Reading side-chain replacements in a minibinder for a DUF5753 protein

The target is a bacterial DUF5753 domain-containing protein.

Target sequence: MVQMVIDGDTLHLRMRGIDQILALRSELSVPLAHIRAVTIRPTEAHSWFHGLRFGTNLPGVVTAGTFLTGDGLVFWDVHDPDKTIALDIEHEFYKRVIVEVEGSPEDAAAQIDAARETVLRRS

Starting binder, 76 residues: QQSPPERAFDVMLRMVDAFAARYGPGTADAVERLRRMVEEWRQNPKMALIAAARLPYVELDGEPWEEVLAEWEAAQ

A model of the two together, with the target as the first chain:
């Protein structure tokens, strides 16, 4: 589970507690203008992984870390797939970020979309 | 003898090589980015301890790193 913070033009995702160890990362920061889409409860949160994993995959428990796929780099931090969002990202290290959020994934997605809309309107 | 963190980073880089060989040149950009991240982790003492602890969980397509590297390096 990550804590989500929006600070000006940037979305910060902060890993807490043991997730910092499981994911091999404590924070991920993404410019809002680089987020192309936000998906609520992405289908791959329930599916098989293919590629190289630097992280933890305990089926039914947790998927966390950096995953290299044929389509690029993906970051995961998911304990409960029903509380997840996915971010499609351009111009960043990760092409896709799949994380469990603290509150409802609907509210998290709405916050990100509203903040993105504001930033994109200014540019 | 390699320290546990140095062994972990060596394995990670060799696993990136195995991925690149399996997935082909269309992944070269992402492969290079991942190599760079592993090299940055090598310069960070906090990451060195974490990488050493997480080495047993490094996999390619669900295969443990020990099996992947044994197969790939035998084919070299």
């Amino acid at each position: 589970m990550v804590q989500m913070v929006i600070d000006g033009d940037t979305l910060h995702l902060r890993m807490r507690g043991i997730d910092q160890i499981l994911a091999l990362r404590s924070e991920l920061s993404v410019p809002l203008a680089h987020i192309r889409a936000v998906t609520i409860r992405p289908t791959e949160a329930h599916s098989w992984f293919h590629g190289l994993r630097f992280g933890t995959n305990l089926p039914g428990v947790v998927t966390a870390g950096t995953f290299l796929t044929g389509d690029g780099l993906v970051f995961w931090d998911v304990h409960d797939p029903d509380k997840t969002i996915a971010l499609d990202i351009e111009h960043e290290f990760y092409k896709r970020v799949i994380v469990e959020v603290e509150g409802s994934p609907e509210d998290a997605a709405a916050q990100i979309d509203a903040a993105r809309e504001t930033v994109l309107r200014r540019s | 003898q390699q320290s546990p963190p140095e062994r972990a980073f060596d394995v990670m880089l060799r696993m990136v090589d195995a991925f690149a060989a399996r997935y082909g040149p269309g992944t070269a950009d992402a492969v290079e980015r991942l190599r760079r991240m592993v090299e940055e982790w090598r310069q960070n003492p906090k990451m060195a301890l974490i990488a050493a602890a997480r080495l047993p969980y490094v996999e390619l397509d669900g295969e443990p790193w020990e099996e992947v590297l044994a197969e790939w390096e035998a084919a070299q």

None of these binders has been made or tested, so every structure and binding effect is a computed prediction.

Problem. Binder K46, in helix 3, has no steady contact with the target. Is predicted binding lost with K46P?

Solution. No, it is predicted to improve, and this variant becomes the best design so far. P46 makes no steady contact either. Elsewhere, binder A30 meets target L73 and binder Y57 forms a backbone hydrogen bond with target G55, while binder M37 and W41 lose contacts. Proline may stiffen the start of the helix, an indirect effect.

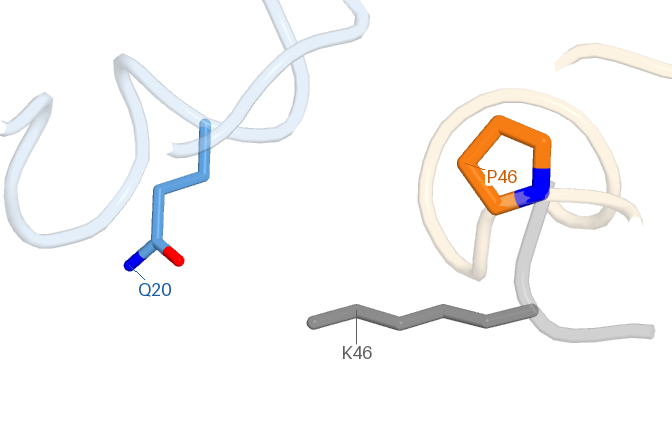
K46P near target Q20, with the old side chain gray, the new one orange and target residues blue. In every panel, a dashed line is a polar contact in that particular model; only those that persist from model to model count as bonds in the text.

Problem. In the best design so far, neither binder L13 (helix 1) nor R54 (helix 3) steadily touches the target. Identify the predicted impact of L13F+R54Q on binding strength.

Solution. Predicted strength increases, and both replacements are kept. F13 stays off the interface, but Q54 hydrogen-bonds to target T56 and the I21 backbone and rests against L24 and G55. Its shorter, neutral amide plausibly fits this spot better than arginine, though F13 could also contribute.

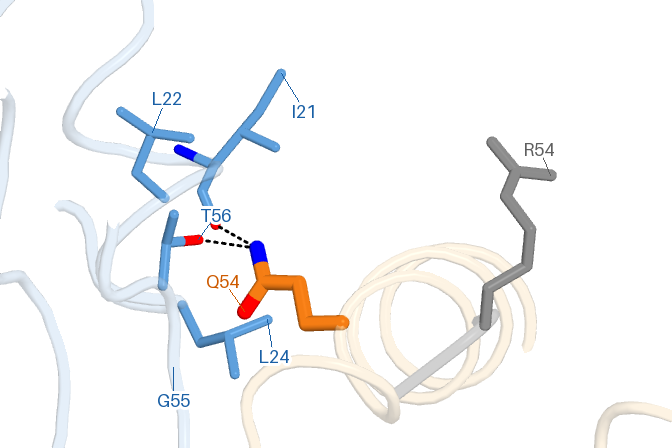
R54Q beside target I21, L22, L24, G55 and T56, with the old binder laid onto the new pose.

Problem. Binder M12 (helix 1) touches target F54, and binder W41 (helix 2) touches both L24 and F54. What's the verdict on M12W+W41S?

Solution. Unfavorable, with weaker predicted binding. W12 reaches target R53 as well as F54, but S41 keeps only F54, and binder V16 loses that ring. A tryptophan added in one place may not repay the hydrophobic cover removed in another.

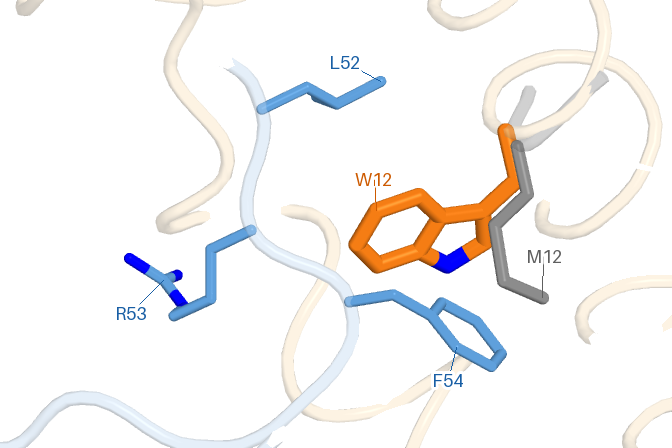
M12W beside target L52, R53 and F54.

Problem. Binder W65, in helix 4, has no steady target contact. Weaker or stronger: the binder with W65P?

Solution. Much weaker, by prediction. P65 is also off the interface, yet binder Q54 loses its hydrogen bond to target T56, and binder Y57 loses contact with that threonine. Tryptophan probably supports the binder's own fold, which proline would disturb by removing bulk and a backbone hydrogen-bond donor.

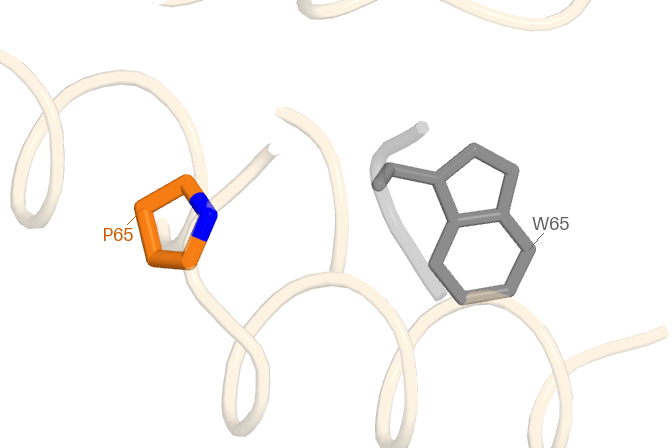
W65P, with the old binder laid onto the new pose and no target residue close enough to draw.

Problem. Binder I50, in helix 3, lies against target I21 and L24. Is I50Y a gain-of-affinity replacement?

Solution. No, predicted affinity is about the same, and I50 stays. Y50 keeps I21 and gives up L24, suggesting that this position has some latitude.

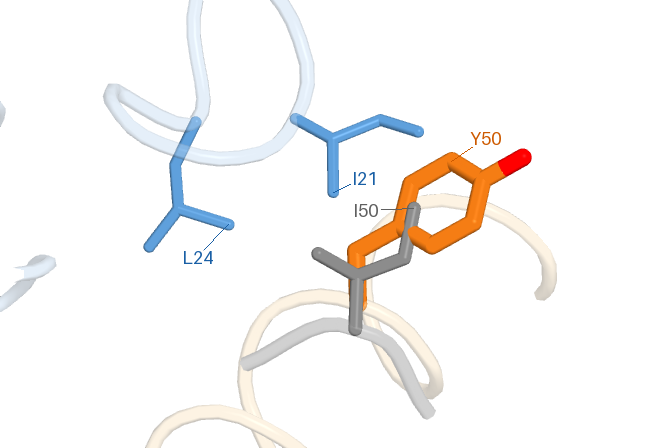
I50Y beside target I21 and L24.

Problem. Binder F19, in helix 1, rests on target L52, L68 and T69. Does F19H leave binding intact?

Solution. No, it impairs predicted binding. H19 retains both leucines and hydrogen-bonds to the L68 backbone, but loses T69. The new bond probably does not repay the cost of burying a polar ring between leucines.

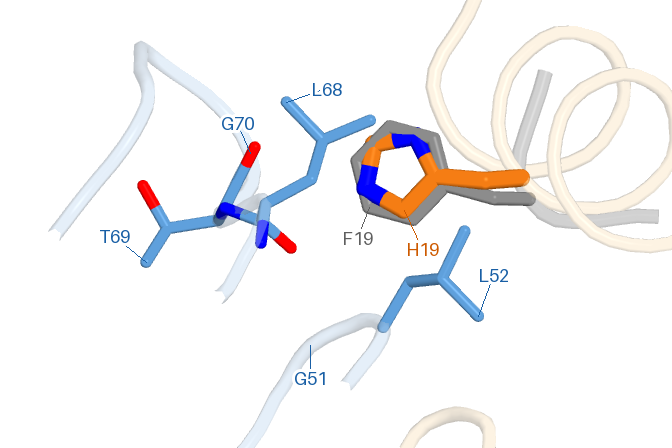
F19H beside target G51, L52, L68, T69 and G70.

Problem. Binder M12 contacts the ring of target F54. Is binding lost with M12L?

Solution. Yes, predicted binding declines. L12 still touches F54, but binder V16 loses target L52. Both side chains are hydrophobic, so shape is the likelier issue: flexible, unbranched methionine may settle where leucine cannot.

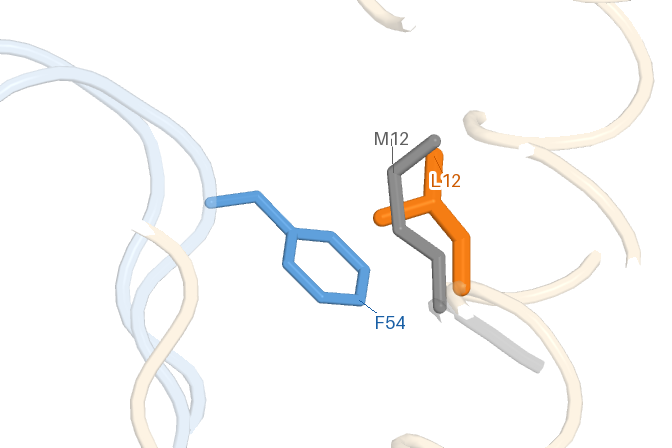
M12L beside target F54.

Problem. Binder R33 (helix 2) lies against target L73 and F93, while binder P46 has no steady contact. Identify the predicted impact of R33L+P46K.

Solution. Predicted binding strength decreases sharply. L33 keeps both partners and K46 gains none, while binder A51 loses target L24 and binder Q54 loses G55. Undoing the helpful proline probably costs something, but these small contact changes do not explain so large a drop.

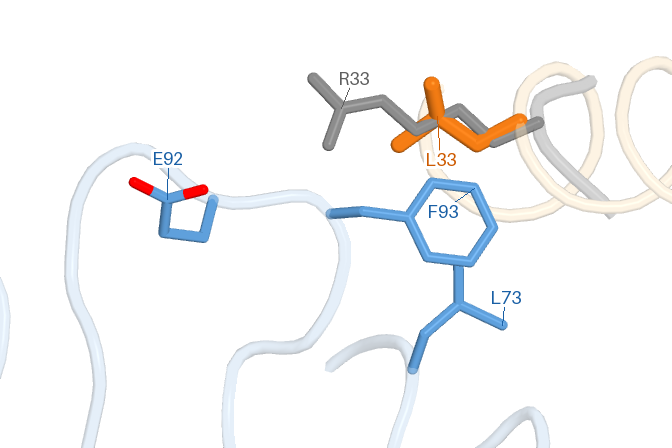
R33L beside target L73, E92 and F93.

Problem. Binder F19 covers target L52, L68 and T69, and binder A30 (helix 2) only grazes L68, G72 and L73. What's the verdict on F19G+A30Y?

Solution. Favorable: predicted binding improves, and this is now the best design so far. G19 only brushes L68, but Y30 lies along target D71, G72 and L73. Binder Y23 picks up L68 and T69, and binder V31 also reaches L68. The tyrosine's broad ring on this loop, with neighbors filling in for phenylalanine, may account for the gain.

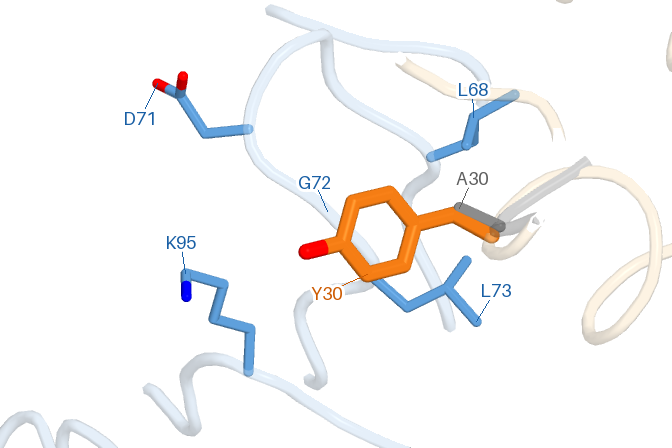
A30Y beside target L68, D71, G72, L73 and K95.

Problem. Binder Y30 covers target D71, G72 and L73. Binder V38 (helix 2) grazes F54, M47 (helix 3) touches L24, and V58 (a loop) touches F54. Weaker or stronger: the binder with Y30A+V38I+M47L+V58P?

Solution. Predicted to be far weaker, with no reliable bound arrangement from which to read contacts. Alanine at 30 served while F19 was present, so lacking both rings may be costly. The other replacements could share the blame.

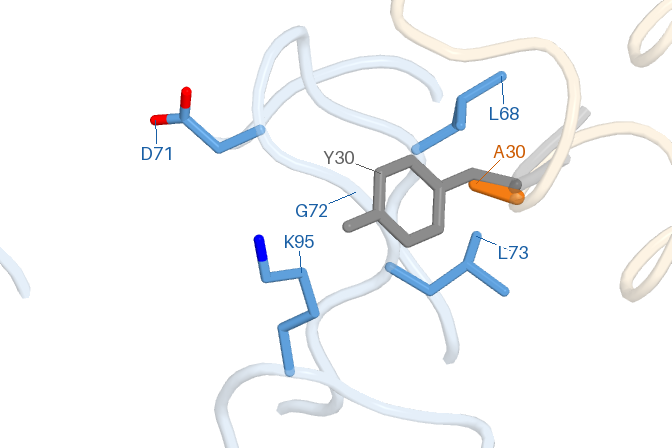
Y30A with target L68, D71, G72, L73 and K95.

Problem. Binder Y30 lies along target D71 to L73, and binder M37 (helix 2) touches T66 and F93. In a binder loop, E59 holds target R53 by a salt bridge and backbone hydrogen bonding, and G62 bonds backbone to backbone with target F49. Is Y30S+M37A+E59D+G62W a gain-of-affinity combination?

Solution. No, it greatly reduces predicted affinity, and the binder's placement becomes uncertain. Serine and alanine remove contact surface, aspartate shortens the acid's reach, and tryptophan may strain the loop. Their effects cannot be separated.

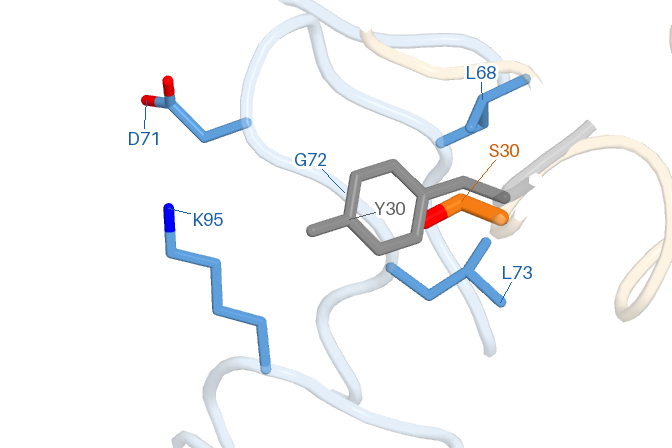
Y30S with target L68, D71, G72, L73 and K95.

Problem. Binder Y30 covers target D71 to L73, and binder W41 spans L24 and F54. Does Y30G+W41Y leave binding intact?

Solution. No, it badly impairs predicted binding. G30 only skims L68 and L73. Y41 keeps L24 and hydrogen-bonds to its backbone but loses F54. Binder R33 and G62 also lose hydrogen bonds to the target backbone. Reduced aromatic cover is a likely cause, and glycine may loosen helix 2.

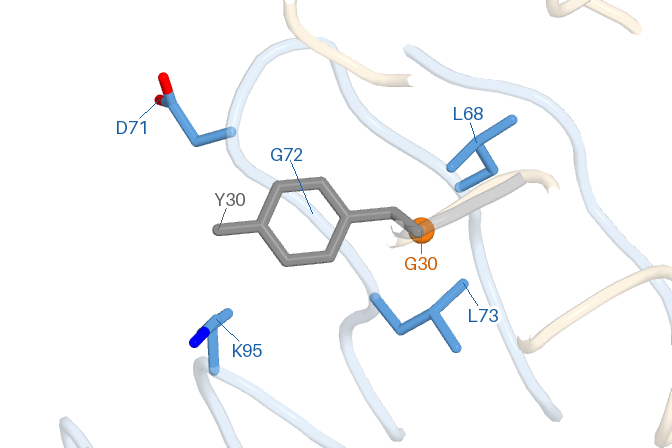
Y30G beside target L68, D71, G72, L73 and K95.

Problem. Binder V16 (helix 1) touches target F54, and binder L34 (helix 2) touches F54 and L68. Binder R33 lies on L73 and F93 and now hydrogen-bonds to the E92 and F93 backbone, while binder E59 pairs with R53. Is binding lost with V16I+R33M+L34Y+E59Y?

Solution. Yes, predicted binding declines steeply. I16 adds target L52, and Y34 spreads across L52, F54, T66, L68 and L73, making backbone hydrogen bonds. However, M33 cannot make arginine's hydrogen bonds, and Y59 keeps only the backbone link to R53. The lost salt bridge or crowding at 34 may outweigh the extra contact.

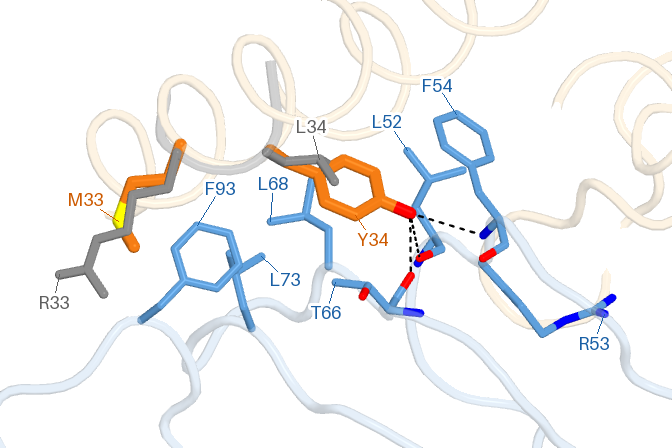
L34Y and R33M beside target L52, R53, F54, T66, L68, L73 and F93.

Problem. Binder V31 (helix 2) touches target L68, and binder R33 engages L73, E92 and F93. Binder Y57 (helix 3) lies on T56 and L58 with a backbone hydrogen bond to R53, and binder V58 touches F54. Identify the predicted impact of V31P+R33Q+Y57E+V58L.

Solution. Predicted binding strength falls greatly, and no dependable complex emerges. Proline could disrupt helix 2, and glutamate puts a charge where a ring covered leucine, but neither is isolated here.

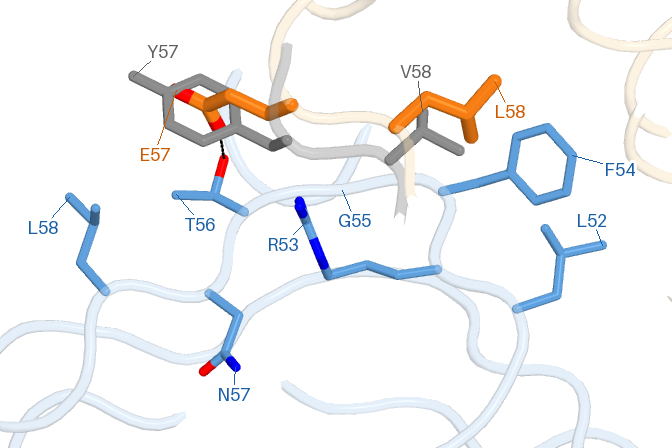
Y57E and V58L with the target stretch from L52 to L58.

Problem. Binder R33 contacts target L73, E92 and F93, and binder W65 has no steady partner on the target. What's the verdict on R33L+W65P?

Solution. Strongly unfavorable, with much weaker predicted binding and no trustworthy placement. W65P alone was already very damaging, so this says little about leucine at 33.

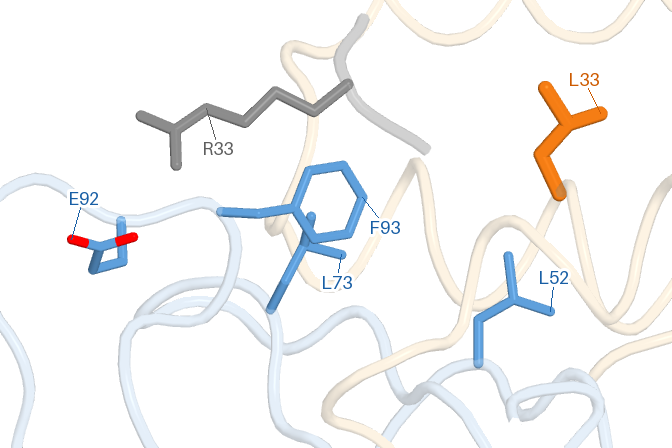
R33L with target L52, L73, E92 and F93, the variant laid onto the earlier design's pose.

Problem. Binder Y23 (helix 1) covers target L68, T69 and G70. Binder R33 engages L73, E92 and F93, M37 touches T66 and F93, and V58 touches F54. Weaker or stronger: the binder with Y23F+R33I+M37Q+V58L?

Solution. Far weaker in the prediction, which leaves the binding position unresolved. Glutamine brings a polar group toward F93, and isoleucine removes arginine's hydrogen bonds. Either might matter, as might the two milder replacements.

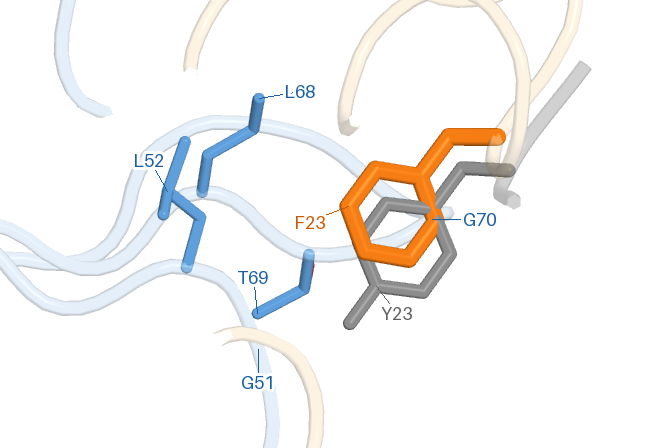
Y23F with target G51, L52, L68, T69 and G70.

Problem. Binder G19 brushes target L68, and binder R33 engages L73, E92 and F93. Binder L34 touches F54 and L68, and I50 touches I21 and L24. Is G19F+R33L+L34A+I50L a gain-of-affinity combination?

Solution. Yes, predicted affinity improves, making this the best design so far. F19 regains target L52, L68 and T69, while L33 keeps L73 and F93 without the hydrogen bonds. A34 retains only L68, and L50 only grazes I21 and L24. Binder Y30 gains G70 and binder M37 gains F54. Alanine may make room for the returning phenylalanine, though no single replacement can be credited. Leucine at 33 is evidently acceptable in this setting.

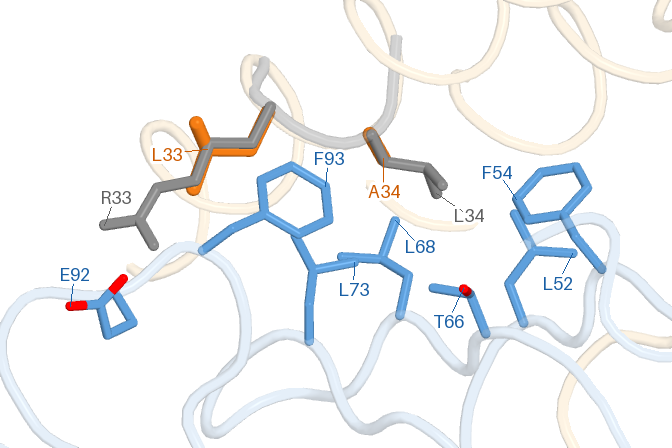
R33L and L34A beside target L52, F54, T66, L68, L73, E92 and F93.

Problem. Binder A34 touches target L68, and binder E59 holds target R53 through its backbone and a salt bridge. Does A34Q+E59Q leave binding intact?

Solution. No, it severely impairs predicted binding, leaving no credible docked position. Q59 lacks the charge for a salt bridge, and Q34 brings a larger, polar group to a hydrophobic spot. Either could be responsible.

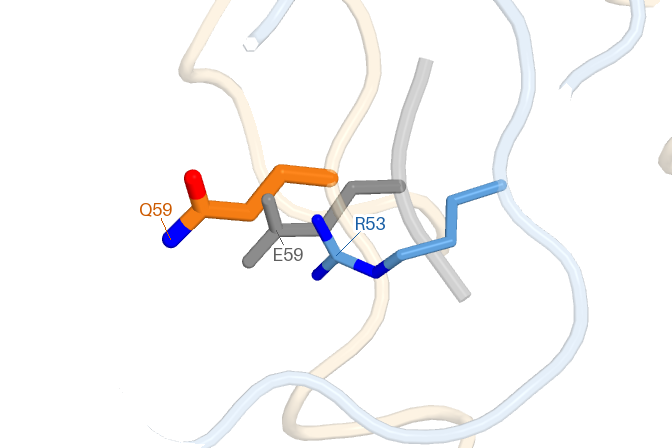
E59Q with target R53, the variant laid onto the earlier design's pose.

Problem. Binder V38 touches target F54, while binder Y57 lies on T56 and L58 and hydrogen-bonds to R53 through its backbone. Is binding lost with V38N+Y57R?

Solution. Yes, predicted binding declines greatly, and the complex cannot be modeled with confidence. Asparagine probably suits the F54 ring poorly, and the new arginine may be repelled by target R53.

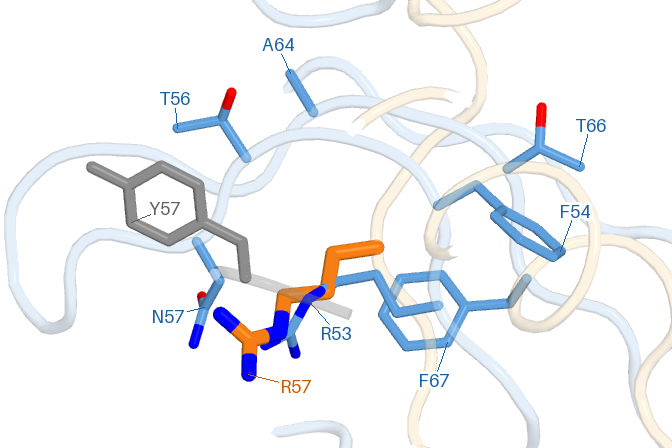
Y57R with target R53, F54, T56, N57, A64, T66 and F67, the variant laid onto the earlier design's pose.

The best design overall carries L13F+A30Y+R33L+L34A+K46P+I50L+R54Q, with F19 restored. It is predicted to bind far better than the start, through a confidently modeled interface.

Final sequence: QQSPPERAFDVMFRMVDAFAARYGPGTADYVELARRMVEEWRQNPPMALLAAAQLPYVELDGEPWEEVLAEWEAAQ

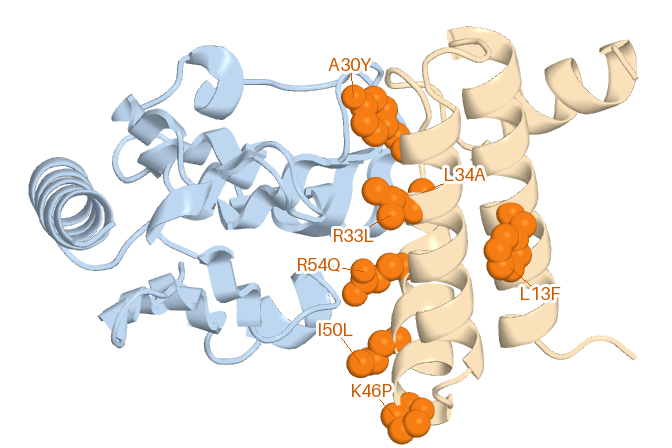
The final complex, with the target pale blue, the binder pale orange and side chains that differ from the start as orange spheres.

The predictions favor hydrophobic cover over target L52, F54 and L68, supplied by binder M12, M15, V16, F19, M37, V38 and W41, with a small A34 among them. Methionine does better than leucine at 12, and phenylalanine better than histidine at 19. Binder Y30 adds a ring against the target's G70 to G72 loop, L33 covers L73 and F93, and W41, M47 and A51 cover L24.

The favored polar contacts are binder Q54 bonding to the target I21 backbone, binder E59 pairing with R53, and backbone hydrogen bonds from binder Y57, E59 and D61 to target R53 and G51. Away from the interface, the predictions favor proline at binder 46 and disfavor it in place of W65. They also caution against stripping the rings from binder 30, 41 or 57, altering E59, or putting polar side chains at 34, 37 or 38, although that evidence comes only from combined replacements.